Designing a nanobody against an Aquirufa thioredoxin family protein

The target is a thioredoxin family protein from Aquirufa: MKYLLIALLAISLTTTAQDEPAGVRFFEGTFRQAMAKAKKENKGIMFDAYTTWCGPCKVLKSKVFPNPELGAYINEHFVSIGVDMEAGEGPALANMYPLEGYPTVFFLDASGKVKKKVLGLPQGGAKELLAIAKSIK

The starting binder is a nanobody, numbered sequentially along its chain: QVKLQESGGGLVQPGESLTLSCAVSVRGLERSPDGWYRQAPGKQREMVASIDRSNKTVYLDSVKGRFTVSRDNTKNTVKLQMNSLKPEDTAIYYCNAWVFEGYGYERYWGQGTQVTVSS

The predicted pose of the binder on its target:
Amino acid sequence: MKYLLIALLAISLTTTAQDEPAGVRFFEGTFRQAMAKAKKENKGIMFDAYTTWCGPCKVLKSKVFPNPELGAYINEHFVSIGVDMEAGEGPALANMYPLEGYPTVFFLDASGKVKKKVLGLPQGGAKELLAIAKSIK
Amino acid sequence: QVKLQESGGGLVQPGESLTLSCAVSVRGLERSPDGWYRQAPGKQREMVASIDRSNKTVYLDSVKGRFTVSRDNTKNTVKLQMNSLKPEDTAIYYCNAWVFEGYGYERYWGQGTQVTVSS
Repeated sequence: MKYLLIALLAISLTTTAQDEPAGVRFFEGTFRQAMAKAKKENKGIMFDAYTTWCGPCKVLKSKVFPNPELGAYINEHFVSIGVDMEAGEGPALANMYPLEGYPTVFFLDASGKVKKKVLGLPQGGAKELLAIAKSIK
Repeated sequence: QVKLQESGGGLVQPGESLTLSCAVSVRGLERSPDGWYRQAPGKQREMVASIDRSNKTVYLDSVKGRFTVSRDNTKNTVKLQMNSLKPEDTAIYYCNAWVFEGYGYERYWGQGTQVTVSS
């Protein structure tokens, strides 16, 4: 009986260590819930405003956000939330955060005030986005 | 260089029809979706209709069945057919386009055209 418990714990640890994504971890929930979590944890918000017809938005998700160095910094300092601005709560958020283009990454404080806005796919990729995030107080 | 120019606004009676047209000038840049927004005095600008390059359309609930958006790629125009107009449709109507510019899509607006439906 004690060997069965040890084996289950060992399997869980091994799986977590090998399969855990290293990049930016996105909060699953509403924008208001993301703000509440950011306030509780004394973090900012990284708000990825996207739409499903936007190819560069998909590149941001597949080539930039998975970067481990970016993820380590962003996950420590920000609650990250992705919102399809044309579905769910997206249209209401678009009225509050008007868009000039896609993708747009907003860096907000916990109250939802814009600290930085990054328009388009960063040409320097994850390294550029990381430098921008580090410049925010 | 991207330019959008609306036309076809005016003063009409309730129940009448009006056709808005937007001439879209893009120099080989890919664009989709195109659409129409409106802004009544003291209100936020709201999406009325959009159409993508596959002719998939989206409408504001209050205009469904009355308004029809279409594209004419030969003339580079986007049109909004507005039937059964009501006083609450009174607004400035803006043409909008999303244009692909290398690293993302950028939104462009026309200057707007006034639609007034008498009460």

Every structure and outcome here comes from prediction rather than measurement.

What does p.Tyr105Phe do to the starting design, our first template? In the binder's CDR3 loop, Tyr105 lies against target Trp53, Cys54 and Pro56, and its backbone hydrogen bonds to that of target Tyr102.

Result: The variant ranks worse and cannot be placed reliably on the target. Only a hydroxyl is removed, and it has no identified partner, so the contacts leave the loss unexplained.

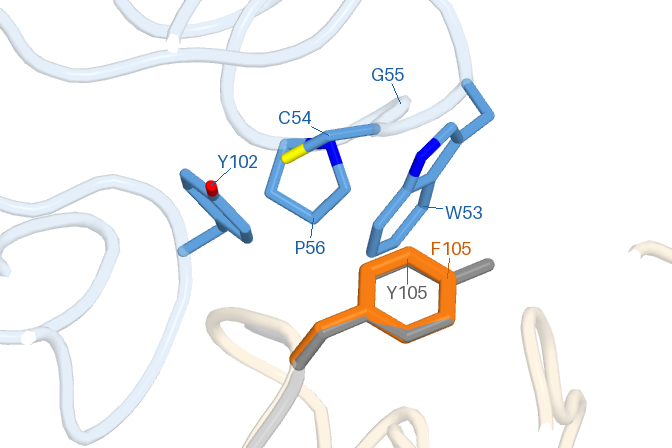
Binder p.Tyr105Phe beside target Trp53, Cys54, Pro56 and Tyr102, with the old side chain gray, the new one orange and target residues blue. Dashes in these pictures mark polar contacts in a single prediction; only those that persist from model to model count as bonds in the text.

How does p.Phe100Val fare? The ring of Phe100, also in CDR3, rests on target Pro56.

Result: It ranks far worse, with no dependable binding geometry. Aromatic faces pair well with proline rings, and a short, branched valine probably cannot cover the same surface.

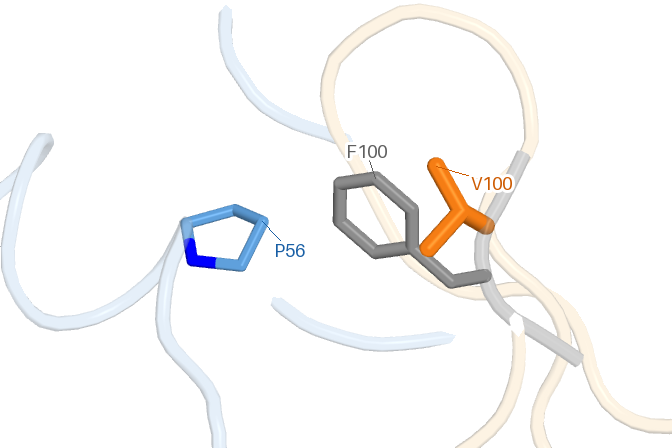
Binder p.Phe100Val near target Pro56.

What about p.Pro33Gln + p.Trp98Tyr + p.Tyr105Arg? All three original residues touch target Trp53: Pro33 from CDR1, and Trp98 and Tyr105 from CDR3. Trp98 also meets target Gly101 and Tyr102.

Result: The combination underperforms badly in silico, and its placement is uncertain. Surrounding the target's tryptophan with more polar groups may be costly, though no single change can be blamed.

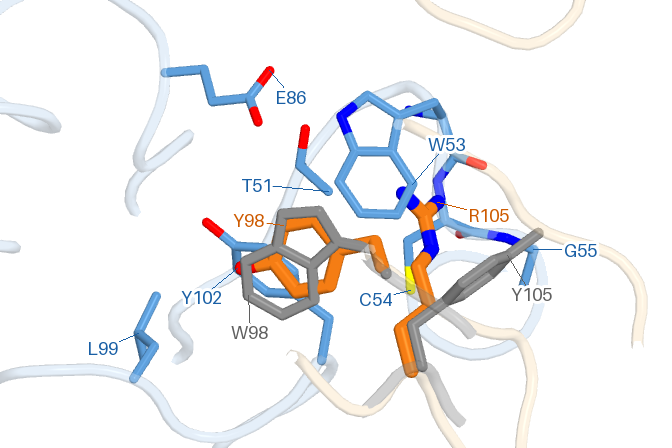
Binder p.Tyr105Arg and p.Trp98Tyr, laid onto the template's pose, near target Trp53, Cys54 and Tyr102.

What happens with p.Arg107His? Arg107 in CDR3 makes a backbone-to-backbone hydrogen bond with target Glu100.

Result: The change is predicted to destabilize the complex, and no trustworthy pose emerges. Histidine could offer the same backbone bond, so its shorter, stiffer side chain may simply fit this spot less well.

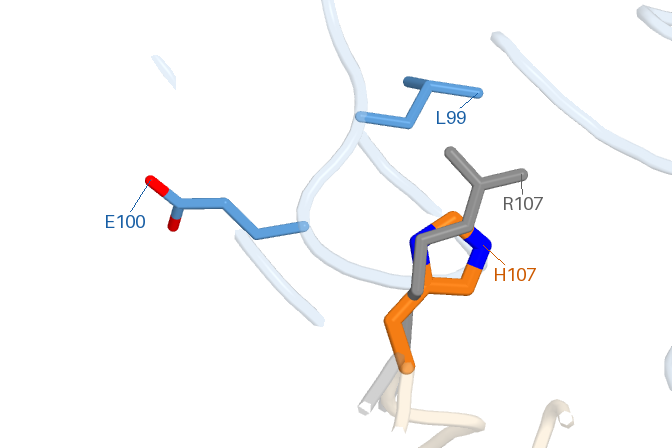
Binder p.Arg107His near target Leu99 and Glu100.

How does the interface respond to p.Trp98Phe? The binder's tryptophan sits against target Trp53, Gly101 and Tyr102.

Result: The variant ranks better and becomes the template. Phe98 keeps all three contacts, and binder Arg107 gains a hydrogen bond to the backbone of target Leu99. A smaller aromatic ring may fill the space adequately while letting CDR3 settle more favorably.

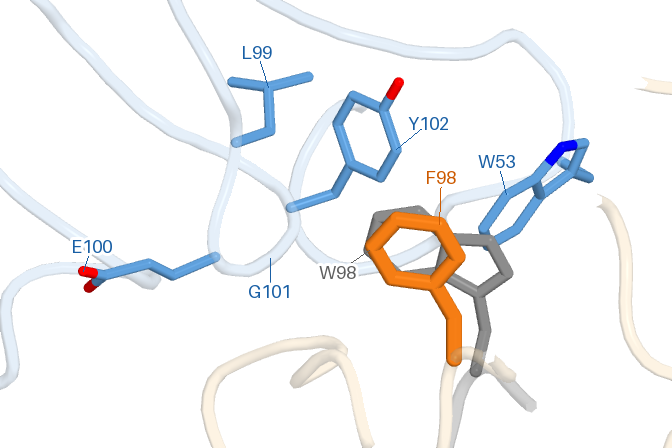
Binder p.Trp98Phe with target Trp53, Leu99, Gly101 and Tyr102.

What does p.Asp52Arg do? Asp52 in CDR2 places its negative charge close to target Glu86, which is also negative.

Result: The change is predicted to stabilize the complex and is carried forward. Arg52 only grazes Glu86 in this model, so the benefit probably comes from replacing repulsion with a compatible charge, more than from any tight pairing.

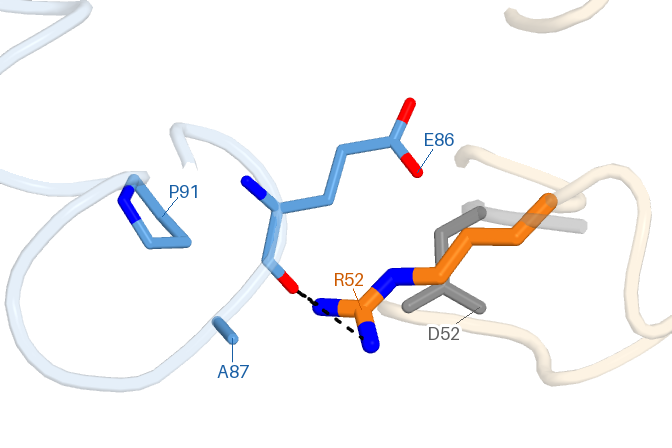
Binder p.Asp52Arg near target Glu86, Ala87 and Pro91.

Where does p.Arg52Gln + p.Arg53Tyr + p.Gly104Tyr + p.Tyr105Phe lead? In CDR2, Arg52 brushes target Glu86, while binder Arg53 has no lasting contact. In CDR3, Gly104 skims target Pro56, Tyr102 and Pro103, and Tyr105 lies across target Trp53, Cys54 and Pro56.

Result: This set ranks worse. Gln52 hydrogen bonds to Glu86, Tyr104 reaches target Leu119 and Gly120, Phe105 preserves the tyrosine's contacts, and binder Tyr53 stays unengaged. The added contacts do not explain the decline, although losing positive charge near Glu86 might contribute.

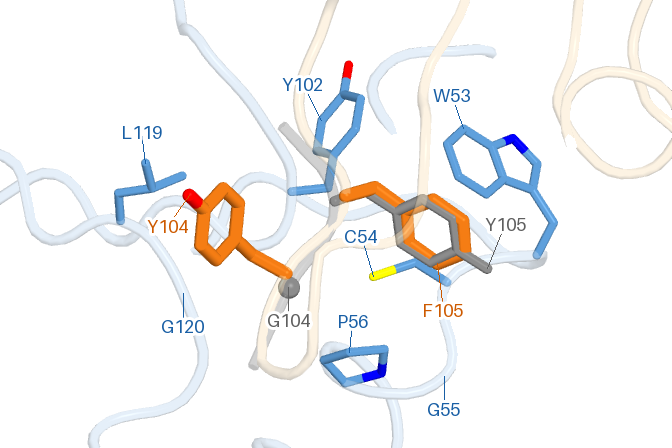
Binder p.Tyr105Phe and p.Gly104Tyr with target Trp53, Pro56, Tyr102, Leu119 and Gly120.

What comes of p.Pro33Ala + p.Tyr103Ser + p.Glu106Ile? In the current template, Pro33 has no consistent target contact. In CDR3, Tyr103 touches target Gln123 and shares a backbone hydrogen bond with target Leu121, while Glu106 only brushes target Glu100 and Gly101.

Result: The trio outperforms the template in silico and replaces it. Ala33 and its binder neighbor Ser32 now meet target Trp53. Ser103 keeps the backbone bond and nestles against Leu121, and Ile106 contacts target Leu119. Trading an acid near Glu100 for a hydrophobic partner to leucine makes chemical sense, but the three changes share the credit.

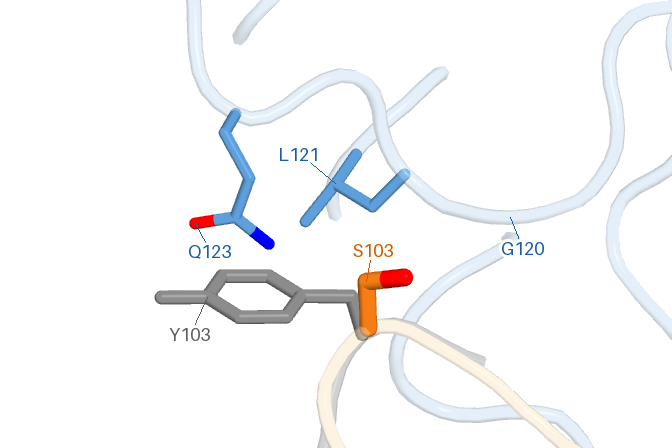
Binder p.Tyr103Ser near target Gly120, Leu121 and Gln123.

What is the effect of p.Gly104Ala? The binder's glycine makes only glancing contact with target Pro56, Tyr102 and Pro103.

Result: The ranking is essentially unchanged, and the template stays. Ala104 lightly touches target Pro56, Tyr102, Leu119 and Gly120, suggesting room for a methyl group but little gain from it.

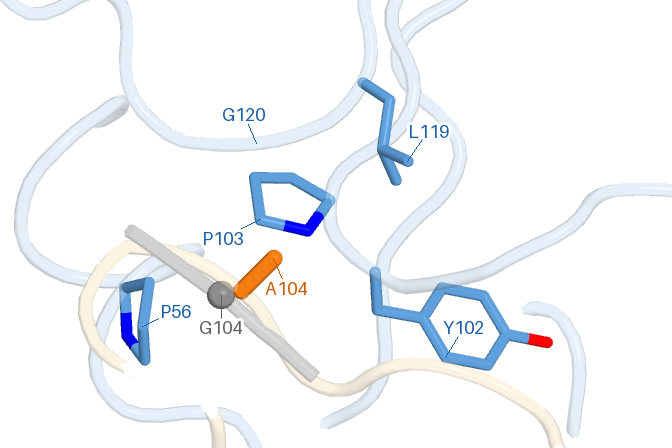
Binder p.Gly104Ala among target Pro56, Tyr102, Pro103, Leu119 and Gly120.

How does p.Ser32Thr + p.Val58Glu + p.Gly104Pro + p.Tyr105Phe compare? Ser32 in CDR1 touches target Trp53, and Val58 in CDR2 grazes target Glu86 and Pro91. Gly104 is only lightly engaged, while Tyr105 covers target Trp53, Cys54 and Pro56.

Result: The variant ranks far worse. Thr32 and Phe105 retain their predecessors' contacts, and Pro104 meets target Leu119. However, binder Ser103 swaps its backbone-to-backbone bond with target Leu121 for another hydrogen bond to that backbone. Proline may distort the loop, and Glu58 brings a negative charge near Glu86; either could contribute.

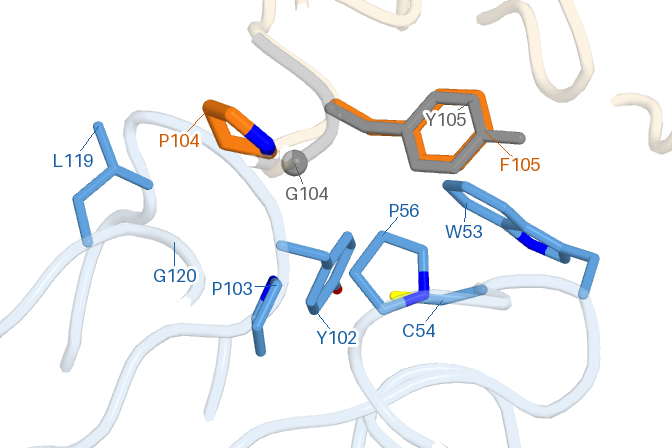
Binder p.Tyr105Phe and p.Gly104Pro with target Trp53, Pro56, Tyr102 and Leu119.

What follows from p.Phe98Met? The binder's phenylalanine contacts target Trp53, Gly101 and Tyr102.

Result: Methionine underperforms in silico. It keeps Gly101 and Tyr102 but loses Trp53. Binder Arg52 also loses a contact it has with Trp53 in this template, and leans on target Glu86. A flexible hydrophobic chain seems a poor substitute for a flat ring here.

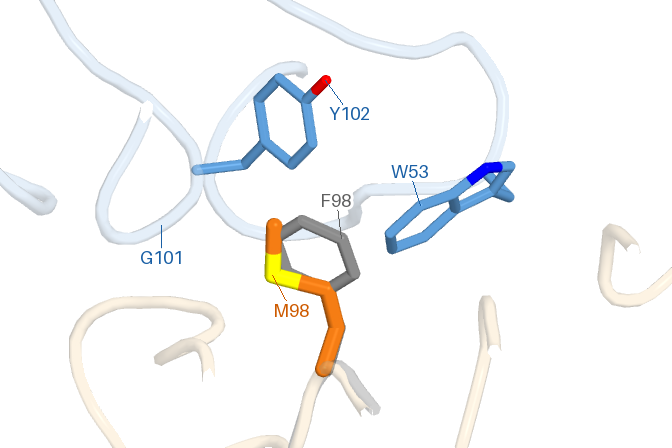
Binder p.Phe98Met with target Trp53, Gly101 and Tyr102.

What about p.Ser50Arg + p.Arg52Tyr + p.Phe100Trp + p.Ser103Glu? Ser50 in CDR2 skims target Glu86, while Arg52 now forms a salt bridge with that glutamate and lies against target Trp53. Phe100 covers target Pro56, and Ser103 contacts target Leu121, with a hydrogen bond between their backbones.

Result: These changes are predicted to destabilize the complex greatly, leaving no convincing pose. Tyrosine cannot form the salt bridge, tryptophan may crowd Pro56, and glutamate puts a charge beside a leucine, but these possible costs cannot be separated.

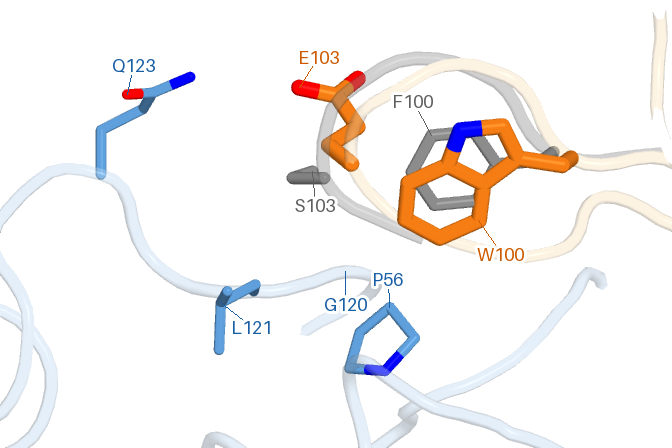
Binder p.Ser103Glu and p.Phe100Trp near target Pro56, Leu121 and Gln123.

How does p.Ser32Gly + p.Phe98Trp + p.Ser103Ala + p.Tyr105Met perform? Ser32, Phe98 and Tyr105 all touch target Trp53. Phe98 also meets target Gly101 and Tyr102, Tyr105 reaches target Cys54 and Pro56, and Ser103 sits against target Leu121.

Result: It ranks worse. Trp98 and Ala103 preserve the existing contacts, Gly32 only grazes Trp53, and Met105 trades Pro56 for side-by-side contact with Tyr102. Binder Gln44 picks up target Asn95, but binder Arg107 loses its hydrogen bond to target Leu99. That bond first appeared with Phe98, so restoring tryptophan may be part of the problem.

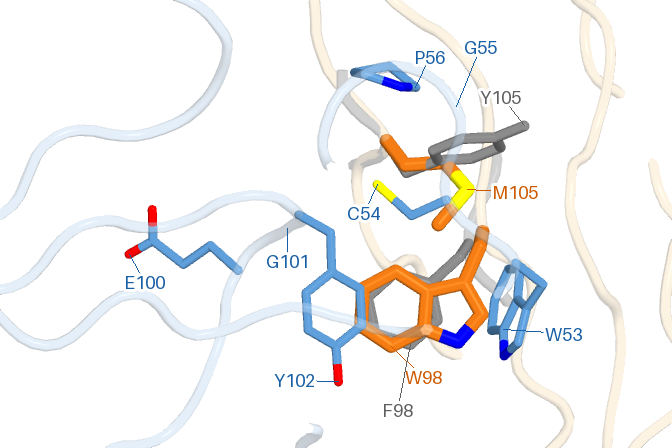
Binder p.Tyr105Met and p.Phe98Trp with target Trp53, Cys54, Pro56, Gly101 and Tyr102.

What does p.Ser50Asp + p.Phe100Leu + p.Tyr105Thr bring? Ser50 is at the edge of target Glu86. Phe100 and Tyr105 share target Pro56, and Tyr105 also covers target Trp53 and Cys54.

Result: The set is predicted to destabilize the complex. Leu100 still touches Pro56, but Thr105 loses Cys54 and Pro56, keeping Trp53 and the backbone bond to target Tyr102. Asp50 sets a like charge beside Glu86, and binder Arg107 loses its bond to target Leu99. Repulsion and thinner packing are both plausible causes.

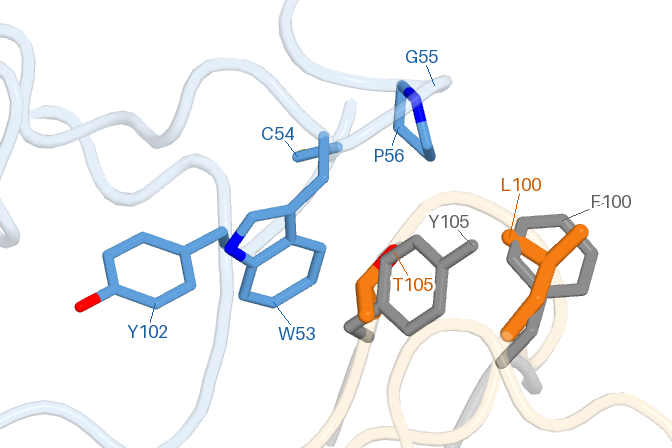
Binder p.Tyr105Thr and p.Phe100Leu with target Trp53, Cys54, Pro56 and Tyr102.

What happens with p.Arg31Ile + p.Ser32Gly + p.Gly104Ala + p.Arg107Gln? Arg31 in CDR1 has no stable target contact, Ser32 touches target Trp53, and Gly104 skims target Pro56, Tyr102 and Pro103. Arg107 hydrogen bonds to the backbones of target Leu99 and Glu100.

Result: The combination outperforms the template in silico and takes its place. Gln107 keeps both bonds, so they evidently need no positive charge. Ala104 now rests against target Leu119, and binder framework residue Gln44 meets target Asn95. Ile31 remains unengaged, Gly32 only brushes Trp53, and binder Phe98 loses target Gly101. Since Ala104 alone made no clear difference, the gain probably involves the other changes, though the contacts do not show which.

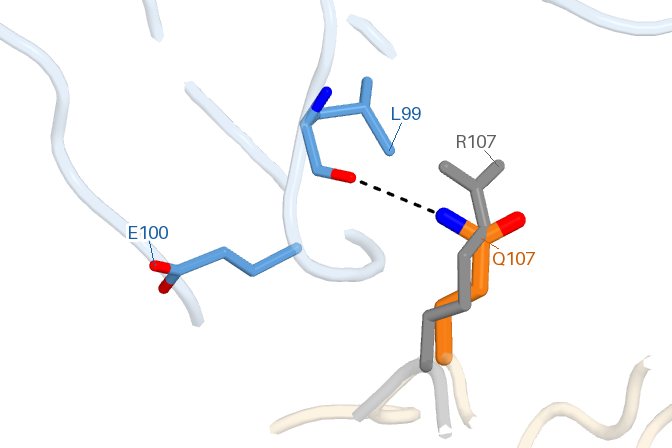
Binder p.Arg107Gln with target Leu99 and Glu100.

How does p.Ala33Gln + p.Ala104Leu + p.Tyr105Ile + p.Ile106Asn fare? Ala33 touches target Trp53, Ala104 and Ile106 both contact target Leu119, and Tyr105 spans target Trp53, Cys54 and Pro56.

Result: The variant ranks far worse and has no reliable placement. It removes the ring at 105, adds bulk at 104 and makes two hydrophobic contact positions polar, any of which could hurt.

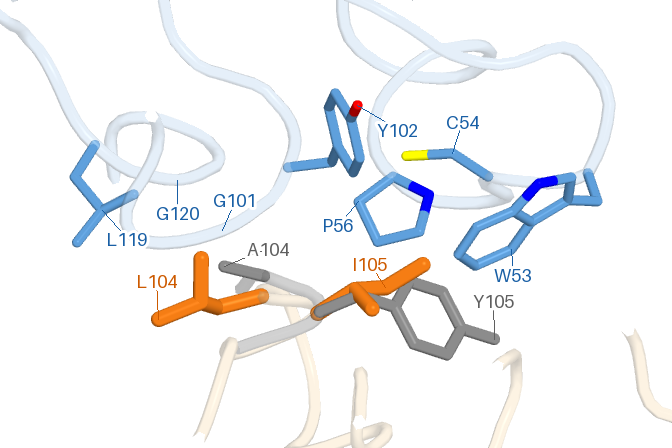
Binder p.Tyr105Ile and p.Ala104Leu near target Trp53, Cys54, Pro56, Tyr102 and Leu119.

The best design overall comes from trial 15. It ranks far better than the start, has a confidently predicted interface, and carries p.Arg31Ile + p.Ser32Gly + p.Pro33Ala + p.Asp52Arg + p.Trp98Phe + p.Tyr103Ser + p.Gly104Ala + p.Glu106Ile + p.Arg107Gln.

Its sequence is: QVKLQESGGGLVQPGESLTLSCAVSVRGLEIGADGWYRQAPGKQREMVASIRRSNKTVYLDSVKGRFTVSRDNTKNTVKLQMNSLKPEDTAIYYCNAFVFEGSAYIQYWGQGTQVTVSS

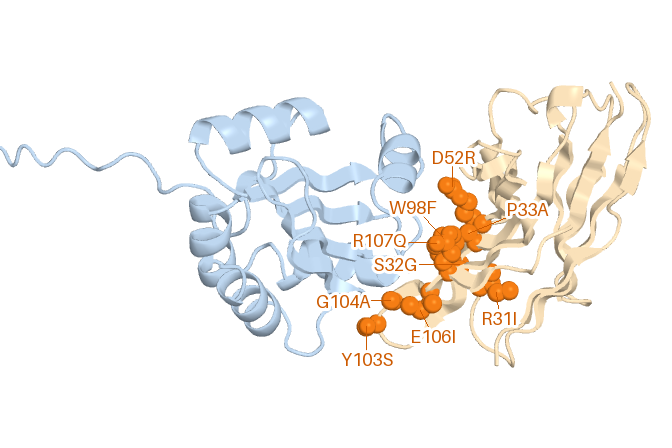
The whole final complex, with the target pale blue, the binder pale orange and side chains that differ from the start as orange spheres.

So what does this target want? The predictions favor aromatic cover over its Trp53, Cys54 and Pro56, supplied by binder Phe98, Phe100 and Tyr105. At 98, phenylalanine is preferred to tryptophan or methionine, and every variant that replaces Phe100 or Tyr105 ranks lower, though most carry other changes too. Binder Arg52 is favored beside target Glu86 and also touches Trp53.

The modelled CDR3 is held by backbone hydrogen bonds from binder Ser103, Tyr105 and Gln107 to target Leu121, Tyr102 and Glu100, respectively, with Gln107 also bonding to target Leu99. The favored design has small binder side chains at 33, 103 and 104, and a hydrophobic Ile106 against target Leu119, although their benefits appear only in combinations.

The predictions disfavor acidic residues near target Glu86, loss of the binder's aromatic rings, and histidine at binder 107. On the weaker evidence of combined changes, they also argue against glutamine at binder 33, proline or bulky residues at 104, and a polar side chain at 106.